# Mutating a minibinder against a CheX-like protein

The binder covers a surface of helices and strands on a chemotaxis phosphatase CheX-like domain-containing protein from Spirochaetia. Nonpolar and aromatic side chains lie there among charged and polar ones. All structures and binding outcomes here are computed estimates, and none comes from an experiment.

The target sequence is: MSIDPLLDEKFILTISQIFPEYLDKTLNVTAIREAFGPSKNEGLCYENCTMVEFKGEIEGKLFLAMDGYTKLKLLPMVAKSFHIDPTVRADAPSILMEFANQICGLLITEIKLGRFKTDLLPPEMLNHKLIPVDLETYRQYILIYFLKDLKAKQYLGRVYLILLMKKF

The starting binder, 73 residues long, is: DVMTKDEILEKNPNLREALSSISDDVDDVDFLFYIYDGDIKKVYVKAKGKYYVFSIDLKTGDVKGKKLPSRLR

The two are predicted to dock like this:
Amino acid sequence: MSIDPLLDEKFILTISQIFPEYLDKTLNVTAIREAFGPSKNEGLCYENCTMVEFKGEIEGKLFLAMDGYTKLKLLPMVAKSFHIDPTVRADAPSILMEFANQICGLLITEIKLGRFKTDLLPPEMLNHKLIPVDLETYRQYILIYFLKDLKAKQYLGRVYLILLMKKF
Amino acid sequence: DVMTKDEILEKNPNLREALSSISDDVDDVDFLFYIYDGDIKKVYVKAKGKYYVFSIDLKTGDVKGKKLPSRLR
């Protein structure tokens, strides 16, 4: 009957699993799911927030958010994974936008088995902005990951993945 | 609003009992996601490389588990 709940479910379960795998493989960072499910926040506001919109047969937005401490710890690791010298034009917005783009790109690649044609739009930085969420239009899901650096045995903070899936 | 694993287990005591059928230690069960389908809460988990969904009837507290294919749909 309704394909929408199954589509949301597949999409969310895919990113729930591939995000920690990506962090482990590319950054040597352990990501532990702390919270994971539907949410009904009508407004999003985060110190550091990058949004990637996708359009096509499925439509929605993925937000990658974190506080300043977490950004400070992750940014050099992410830059290194892109082979970017931190002393050469490496600024936080560009690095974080590419990070979000990589995560969303992996997600789209994985859901191609669902045979949905979907394109990514350019990332946007939405730091400190109040982002209204129309819950009549979107289903909202949140995944919260607690991050650790395995080598340094160090807490890195939390990353928030917020997924808005447009209702049909 | 979004729940943690511990909060889900606390609010749904029959789930912990149901999980004993797939794992000797609930701490080893990886909670992946949950969603609501009417009066049913569906909790997706992974244990020992296998995937399961546990459906919790929110009116009765009854829990039914089902093993999923190795690839989730």

The binder's first strand lies along target R33 to P38, with its N-terminal loop nearby, while later segments reach the target helix carrying E9, L13 and Q17. Each mutant is made from the best design so far and compared with it. Mutations are always in the binder.

## 1. What do D1->H and Y36->W do?

Binder D1, at the N-terminus, hydrogen-bonds to target S39, and binder Y36, in the first strand, rests against target P38. The mutant is expected to be a much weaker binder, and the starting design stays. No reliable complex emerges. Either new ring could crowd this end of the site, but their effects cannot be separated.

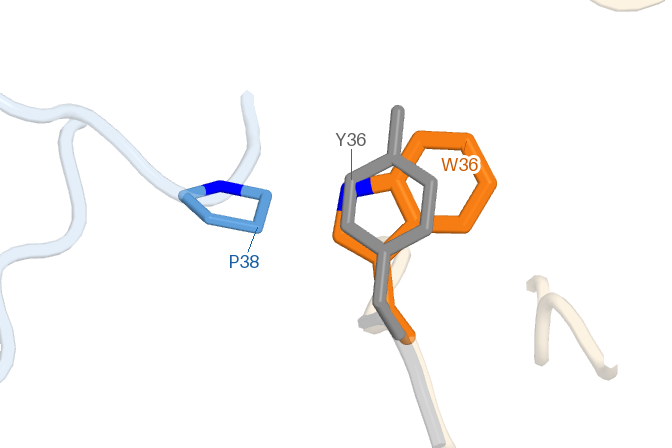
Binder Y36->W beside target P38, with the old side chain gray, the new one orange and target residues blue. Throughout, dashed lines are the polar contacts of just the one model drawn; the discussion ignores those that don't recur across predictions.

## 2. How does the binder take I8->V and F31->W?

Binder I8, in the first helix, and F31, in the first strand, both lean on target F36, and F31 also makes a backbone hydrogen bond to target R33. Predicted affinity is lower, so neither mutation is kept. Binder W31 retains both contacts, whereas V8 loses its hold. Valine may be too short to reach, though the bulkier tryptophan could also be a cost.

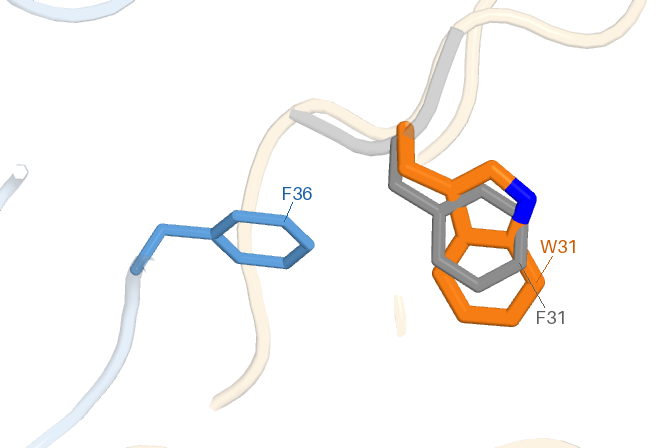
Binder F31->W next to target F36.

## 3. What comes of V2->W, L32->H and Y34->N?

Binder V2 nestles against target A35, F36, G37 and I142. In the binder's first strand, L32 grazes several residues, including target L13 and L143, and Y34 covers target F36 to P38. The mutant ranks far lower and is dropped. Its placement is uncertain. Added bulk at position 2 and lost nonpolar surface in the strand are both plausible causes.

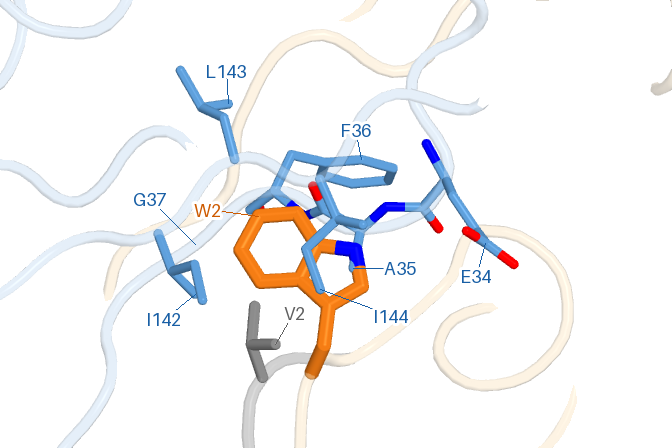
Binder V2->W, overlaid on the earlier design's pose, near target A35, F36, G37 and I142.

## 4. What follows from T4->S, L72->H and R73->Q?

All three sit in binder loops. T4 brushes target E34 to F36, L72 lies against target L13, and R73 just reaches target K10. The trio is predicted to improve binding and is carried forward.

Binder S4 keeps the same light contacts, H72 only skims target E110, and Q73 has no lasting partner. The unmutated binder R71, however, now packs against target L13 and T14 and forms a salt bridge with target E21. A rearranged tail may explain the gain, though no single mutation can be credited.

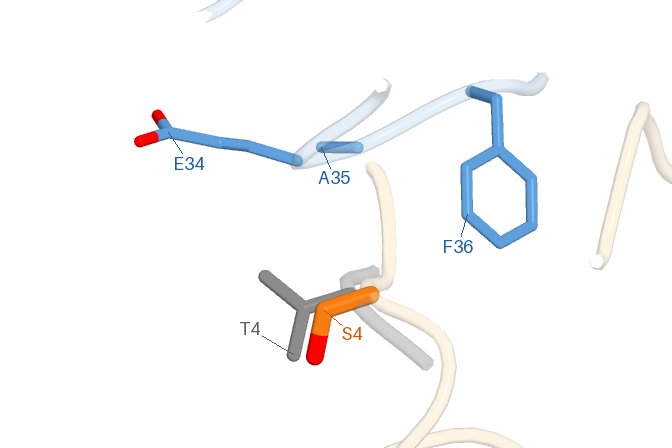
Binder T4->S beside target E34, A35 and F36.

## 5. Where do V2->L, E17->D and D37->E lead?

Binder V2 touches target A35, F36 and G37, while binder E17 (second helix) and D37 (first strand) have no persistent target contact. Predicted affinity is much lower, and mutant 4 remains the best design so far. No dependable pose is found. Leucine may fit poorly where valine sat, although the acidic swaps could affect the binder's own fold.

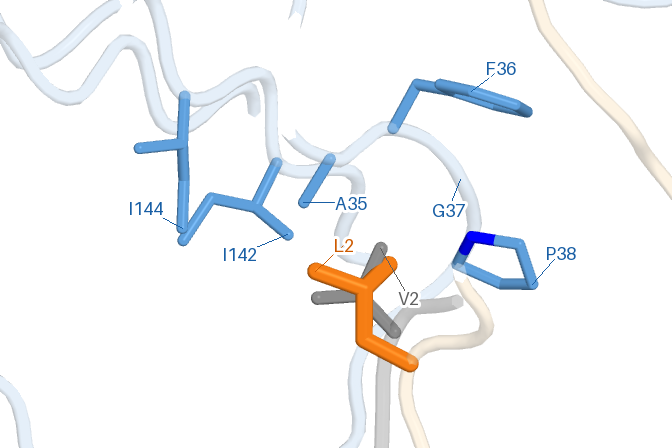
Binder V2->L among target A35, F36, G37 and I142.

## 6. What is the effect of I8->M and L68->Y?

Binder I8 packs against target F36, and L68, in the C-terminal loop, against target E9. The pair is predicted to impair binding greatly and is set aside.

Binder M8 only grazes target F36, and Y68 shifts to target L13. Binder L32 gains contact with target L13, and binder K42 and Y44 form polar links to target E9. Meanwhile binder Y51 and R71 lose target L13, and Y44 loses target I12. The new contacts apparently do not make up for the disturbed packing.

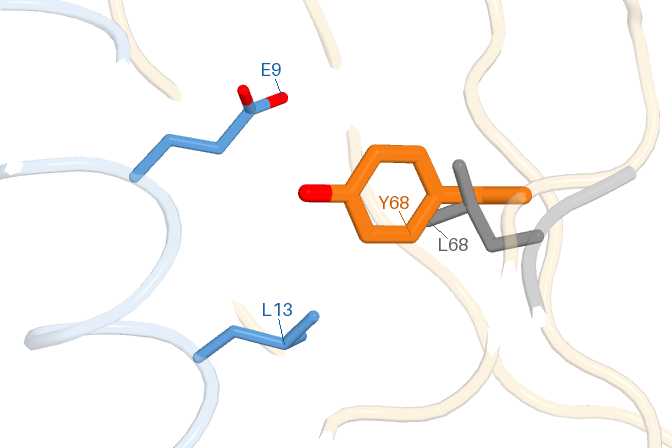
Binder L68->Y with target E9 and L13.

## 7. How do K5->L and R71->D fare?

Binder K5, in the first helix, lightly touches target E34 and F36. Binder R71 lies across target L13 and T14 and pairs with target E21. This mutant is expected to be a far weaker binder and is not kept. It has no well-defined pose. Aspartate would put a short, negative side chain near an acidic partner, a likely cost, though K5->L may contribute.

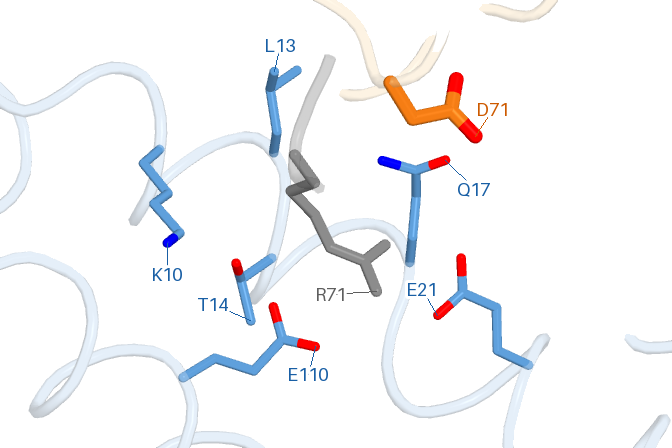
Binder R71->D, overlaid on the earlier design's pose, near target L13, T14, E21 and E110.

## 8. What happens with Y36->E and Y44->F?

Binder Y36 rests on target P38, and Y44, in the second strand, on target E9 and I12. Predicted affinity is higher, making this the best design so far.

Binder F44 keeps both contacts, so the hydroxyl appears dispensable, while E36 has no steady partner. Binder D1 gains a backbone hydrogen bond to target P38, and binder V2 loses target G37. Removing the ring at position 36 may let the N-terminus settle differently, but neither mutation is tested alone.

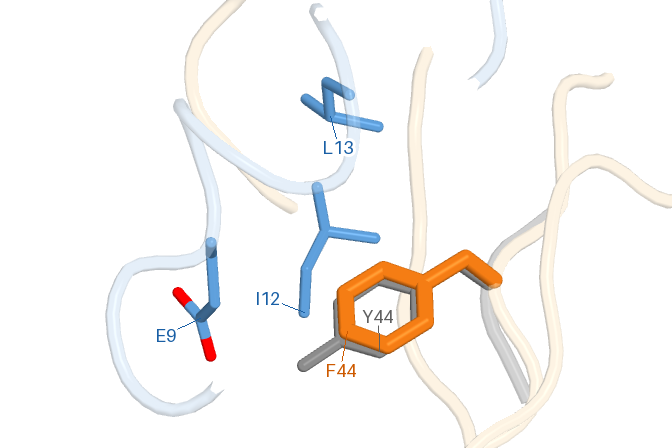
Binder Y44->F against target E9, I12 and L13.

## 9. What do M3->W, D30->G and L32->E bring?

Binder M3 shares a backbone hydrogen bond with target F36. In the binder's first strand, D30 forms a salt bridge with target R33, and L32 skims target L13, L143 and others. The mutant ranks far lower and is discarded, with no convincing pose. Glycine removes the ion pair and may loosen the strand, while glutamate brings charge to a partly nonpolar patch. These, or the bulk of tryptophan, could be responsible.

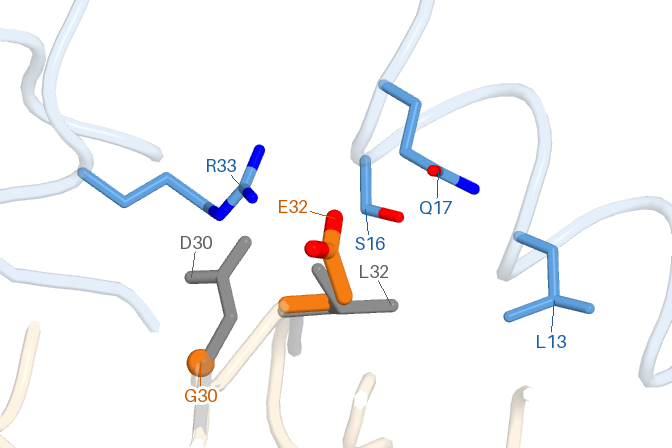
Binder L32->E and D30->G, overlaid on the earlier design's pose, with target L13, S16, Q17 and R33.

## 10. What does F33->Y change?

Binder F33, in the first strand, sits against target I12, Y141 and L143. The mutation is predicted to improve binding and is adopted.

Binder Y33 keeps those contacts, adds target I15, F36 and G37, and hydrogen-bonds to the backbone of target G37 and I142. Binder I35 also gains contact with target L7. The only chemical addition is a hydroxyl, so this pocket seems to suit an aromatic ring with a polar tip that can reach backbone groups.

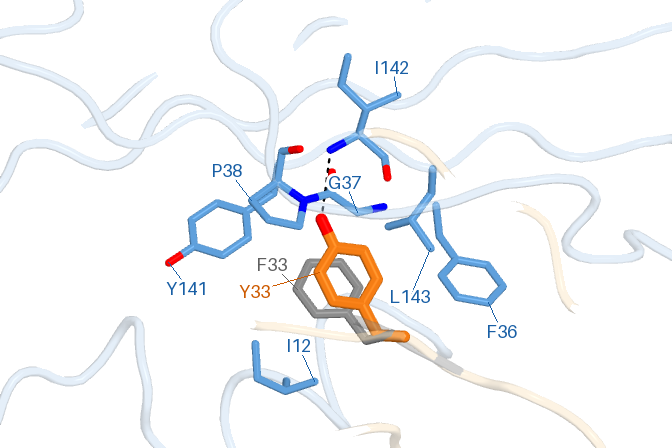
Binder F33->Y among target I12, F36, G37, Y141, I142 and L143.

## 11. What results from S4->T, F44->M and R71->G?

Binder S4 brushes target E34 and A35, and F44 covers target E9, I12 and L13. Binder R71 packs on target L13 and T14 and forms salt bridges with target E21 and E110. Predicted affinity is far lower, so mutant 10 stays.

Binder T4 makes the same faint contacts, M44 keeps only target L13, and G71 holds nothing. Binder Y33 loses target I15, and binder I35 trades target L7 and I12 for E9. Losing both the ring and the arginine probably weakens the grip on the helix.

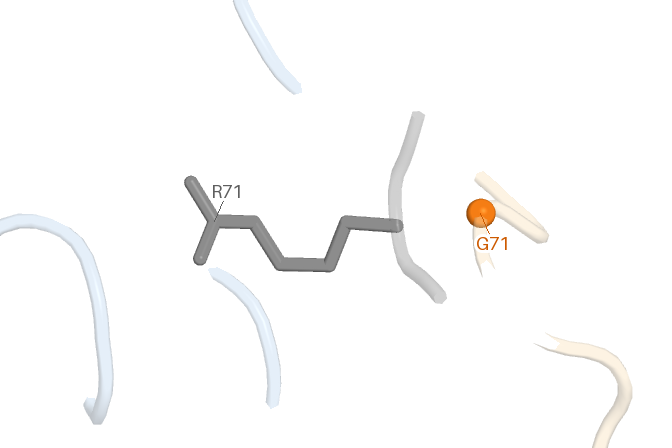
Binder R71->G, with the old binder overlaid on the new pose and no target residue near enough to draw.

## 12. How do Y33->D, D37->Y and Y51->V turn out?

Binder Y33 fills the pocket around target I12 and L143, and D37 grazes target L7. Binder Y51, in the third strand, packs against and hydrogen-bonds to target Q17. The mutant is expected to be a much weaker binder and is dropped. No credible complex appears. Aspartate would put charge in a largely nonpolar pocket, and valine cannot supply tyrosine's hydrogen bond, but the loss cannot be assigned to one mutation.

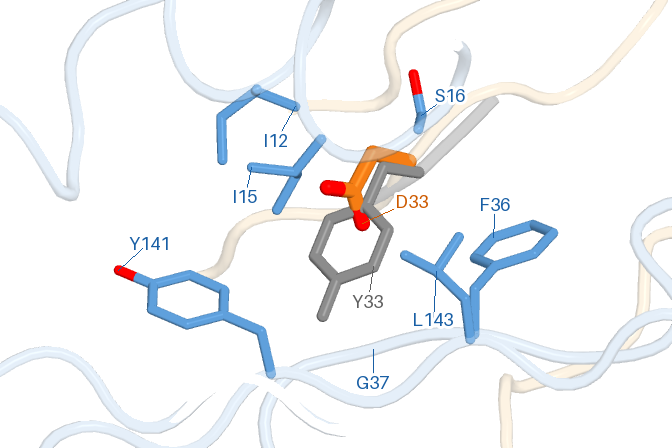
Binder Y33->D, overlaid on the earlier design's pose, near target I12, I15, F36, Y141 and L143.

## 13. What does L68->M do?

Binder L68 lies against target E9 and L13. Predicted affinity is essentially unchanged, and leucine is retained. Methionine makes the same contacts, suggesting that another nonpolar chain of similar size serves equally well.

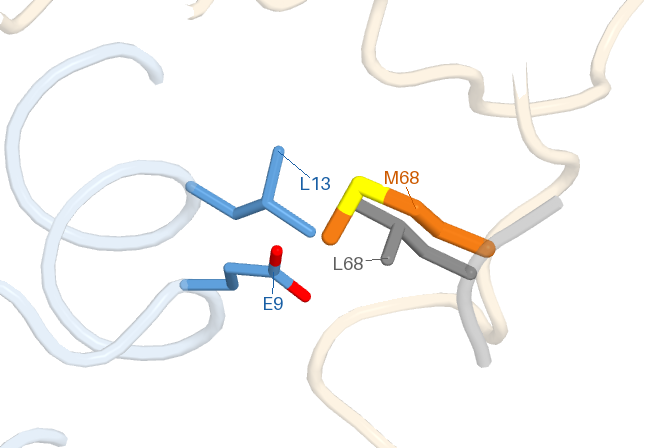
Binder L68->M beside target E9 and L13.

## 14. What comes of D1->K?

Binder D1 now only skims target F36, G37 and P38. The mutant ranks about level with the best design so far, which stays. Binder K1 makes a backbone hydrogen bond to target P38. That bond needs no particular side chain, and the sign of the charge seems to matter little here.

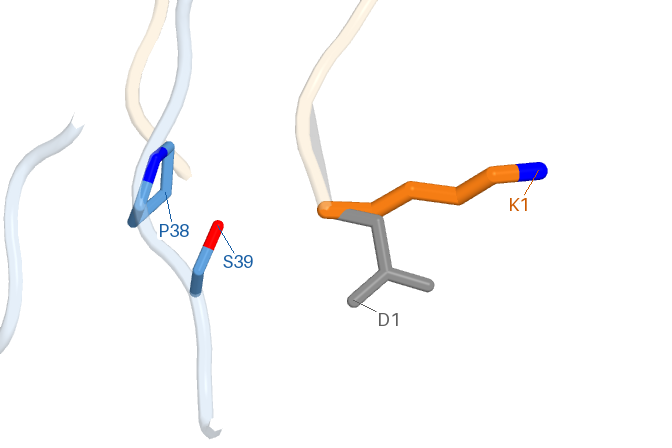
Binder D1->K near target P38 and S39.

## 15. How does H72->E fare?

Binder H72, in the tail, makes slight contact with target E110. Expected binding is about the same, and histidine stays. Binder E72 has no steady target contact, so this side chain probably contributes little.

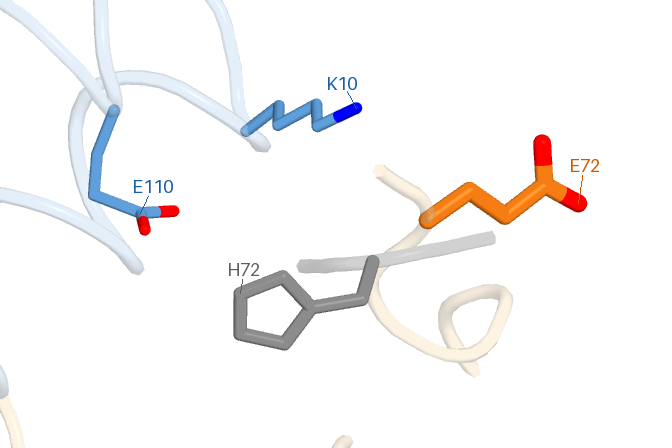
Binder H72->E with target K10 and E110.

## 16. What follows from V2->F and L68->F?

Binder V2 tucks against target A35, F36 and I142, and binder L68 against target E9 and L13. The pair is predicted to impair binding severely and is not kept. The complex is left unresolved. Both positions may lack room for a ring, consistent with mutants 3 and 6, though those also carry other mutations.

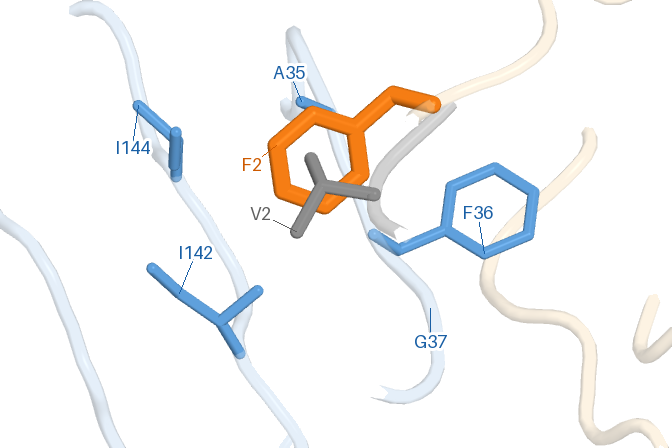
Binder V2->F among target A35, F36, G37, I142 and I144.

## 17. Where do M3->L, F31->H and F44->R lead?

Binder M3 and F31 make backbone hydrogen bonds to target F36 and R33, respectively. Binder F31 also leans on target F36, and F44 on target E9, I12 and L13. The mutant ranks far lower and is discarded, with no trustworthy pose. Arginine might pair with target E9, but replacing two nonpolar rings with polar groups plausibly costs more, and M3->L may also play a part.

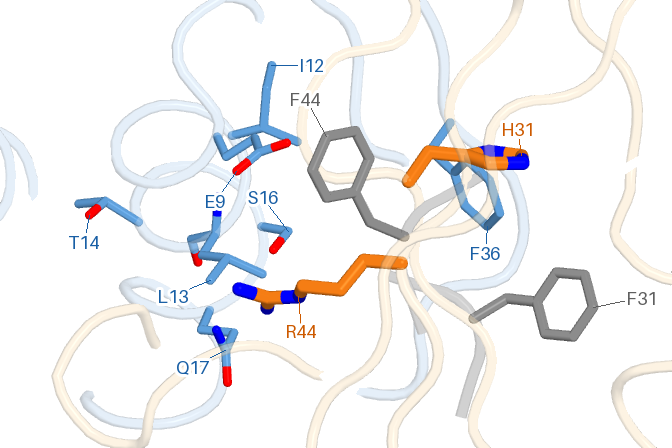
Binder F31->H and F44->R, overlaid on the earlier design's pose, near target E9, I12, L13 and F36.

## 18. What is the effect of D1->Y?

Binder D1 lightly touches target F36, G37 and P38. Predicted affinity is much lower, so aspartate stays. Binder Y1 only grazes target P38, while binder Y33 loses its contact with target I15 and its hydrogen bond to target I142. Since lysine is tolerated, a rigid ring may be what disturbs the fit, though the contacts do not show how.

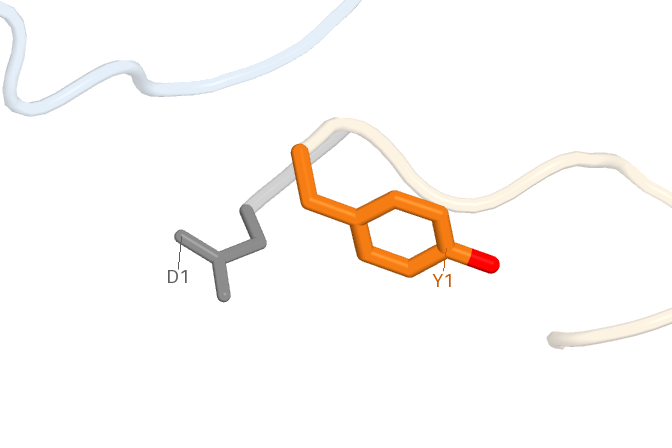
Binder D1->Y, with the old binder overlaid on the new pose and no target residue near enough to draw.

## What this target wants from a binder

The best design overall is mutant 10, carrying T4->S, F33->Y, Y36->E, Y44->F, L72->H and R73->Q. It is expected to be a far stronger binder than the start, and its interface is modelled with confidence.

Its sequence is: DVMSKDEILEKNPNLREALSSISDDVDDVDFLYYIEDGDIKKVFVKAKGKYYVFSIDLKTGDVKGKKLPSRHQ

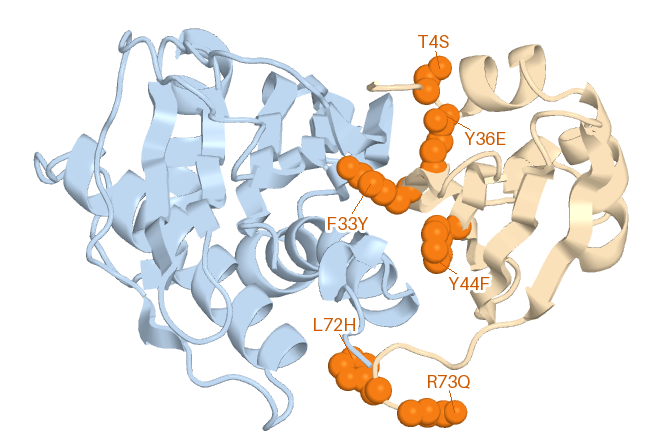
The whole final complex, with the target pale blue, the binder pale orange and side chains that differ from the start as orange spheres.

The predictions favor tyrosine at binder position 33, packing among target I12, I15, Y141 and L143 and hydrogen-bonding to the target backbone. This is the only gain traced to a single mutation. They also favor nonpolar cover for target F36, from binder V2, I8, F31 and Y34, with backbone hydrogen bonds from M3 and F31 and a salt bridge from D30 to target R33.

Along the target helix, the favored binder has nonpolar I35 and F44, leucine or methionine at 68, and Y51 bonded to target Q17. Binder K66 pairs with target E9, and the long, positive R71 reaches target E21 and E110.

The predictions disfavor tyrosine at binder position 1, although lysine there and glutamate at 72 are tolerated. Larger residues at 2, rings at 68, polar replacements for the first strand's packing residues and loss of R71 also look best avoided, though that evidence comes only from combined mutations.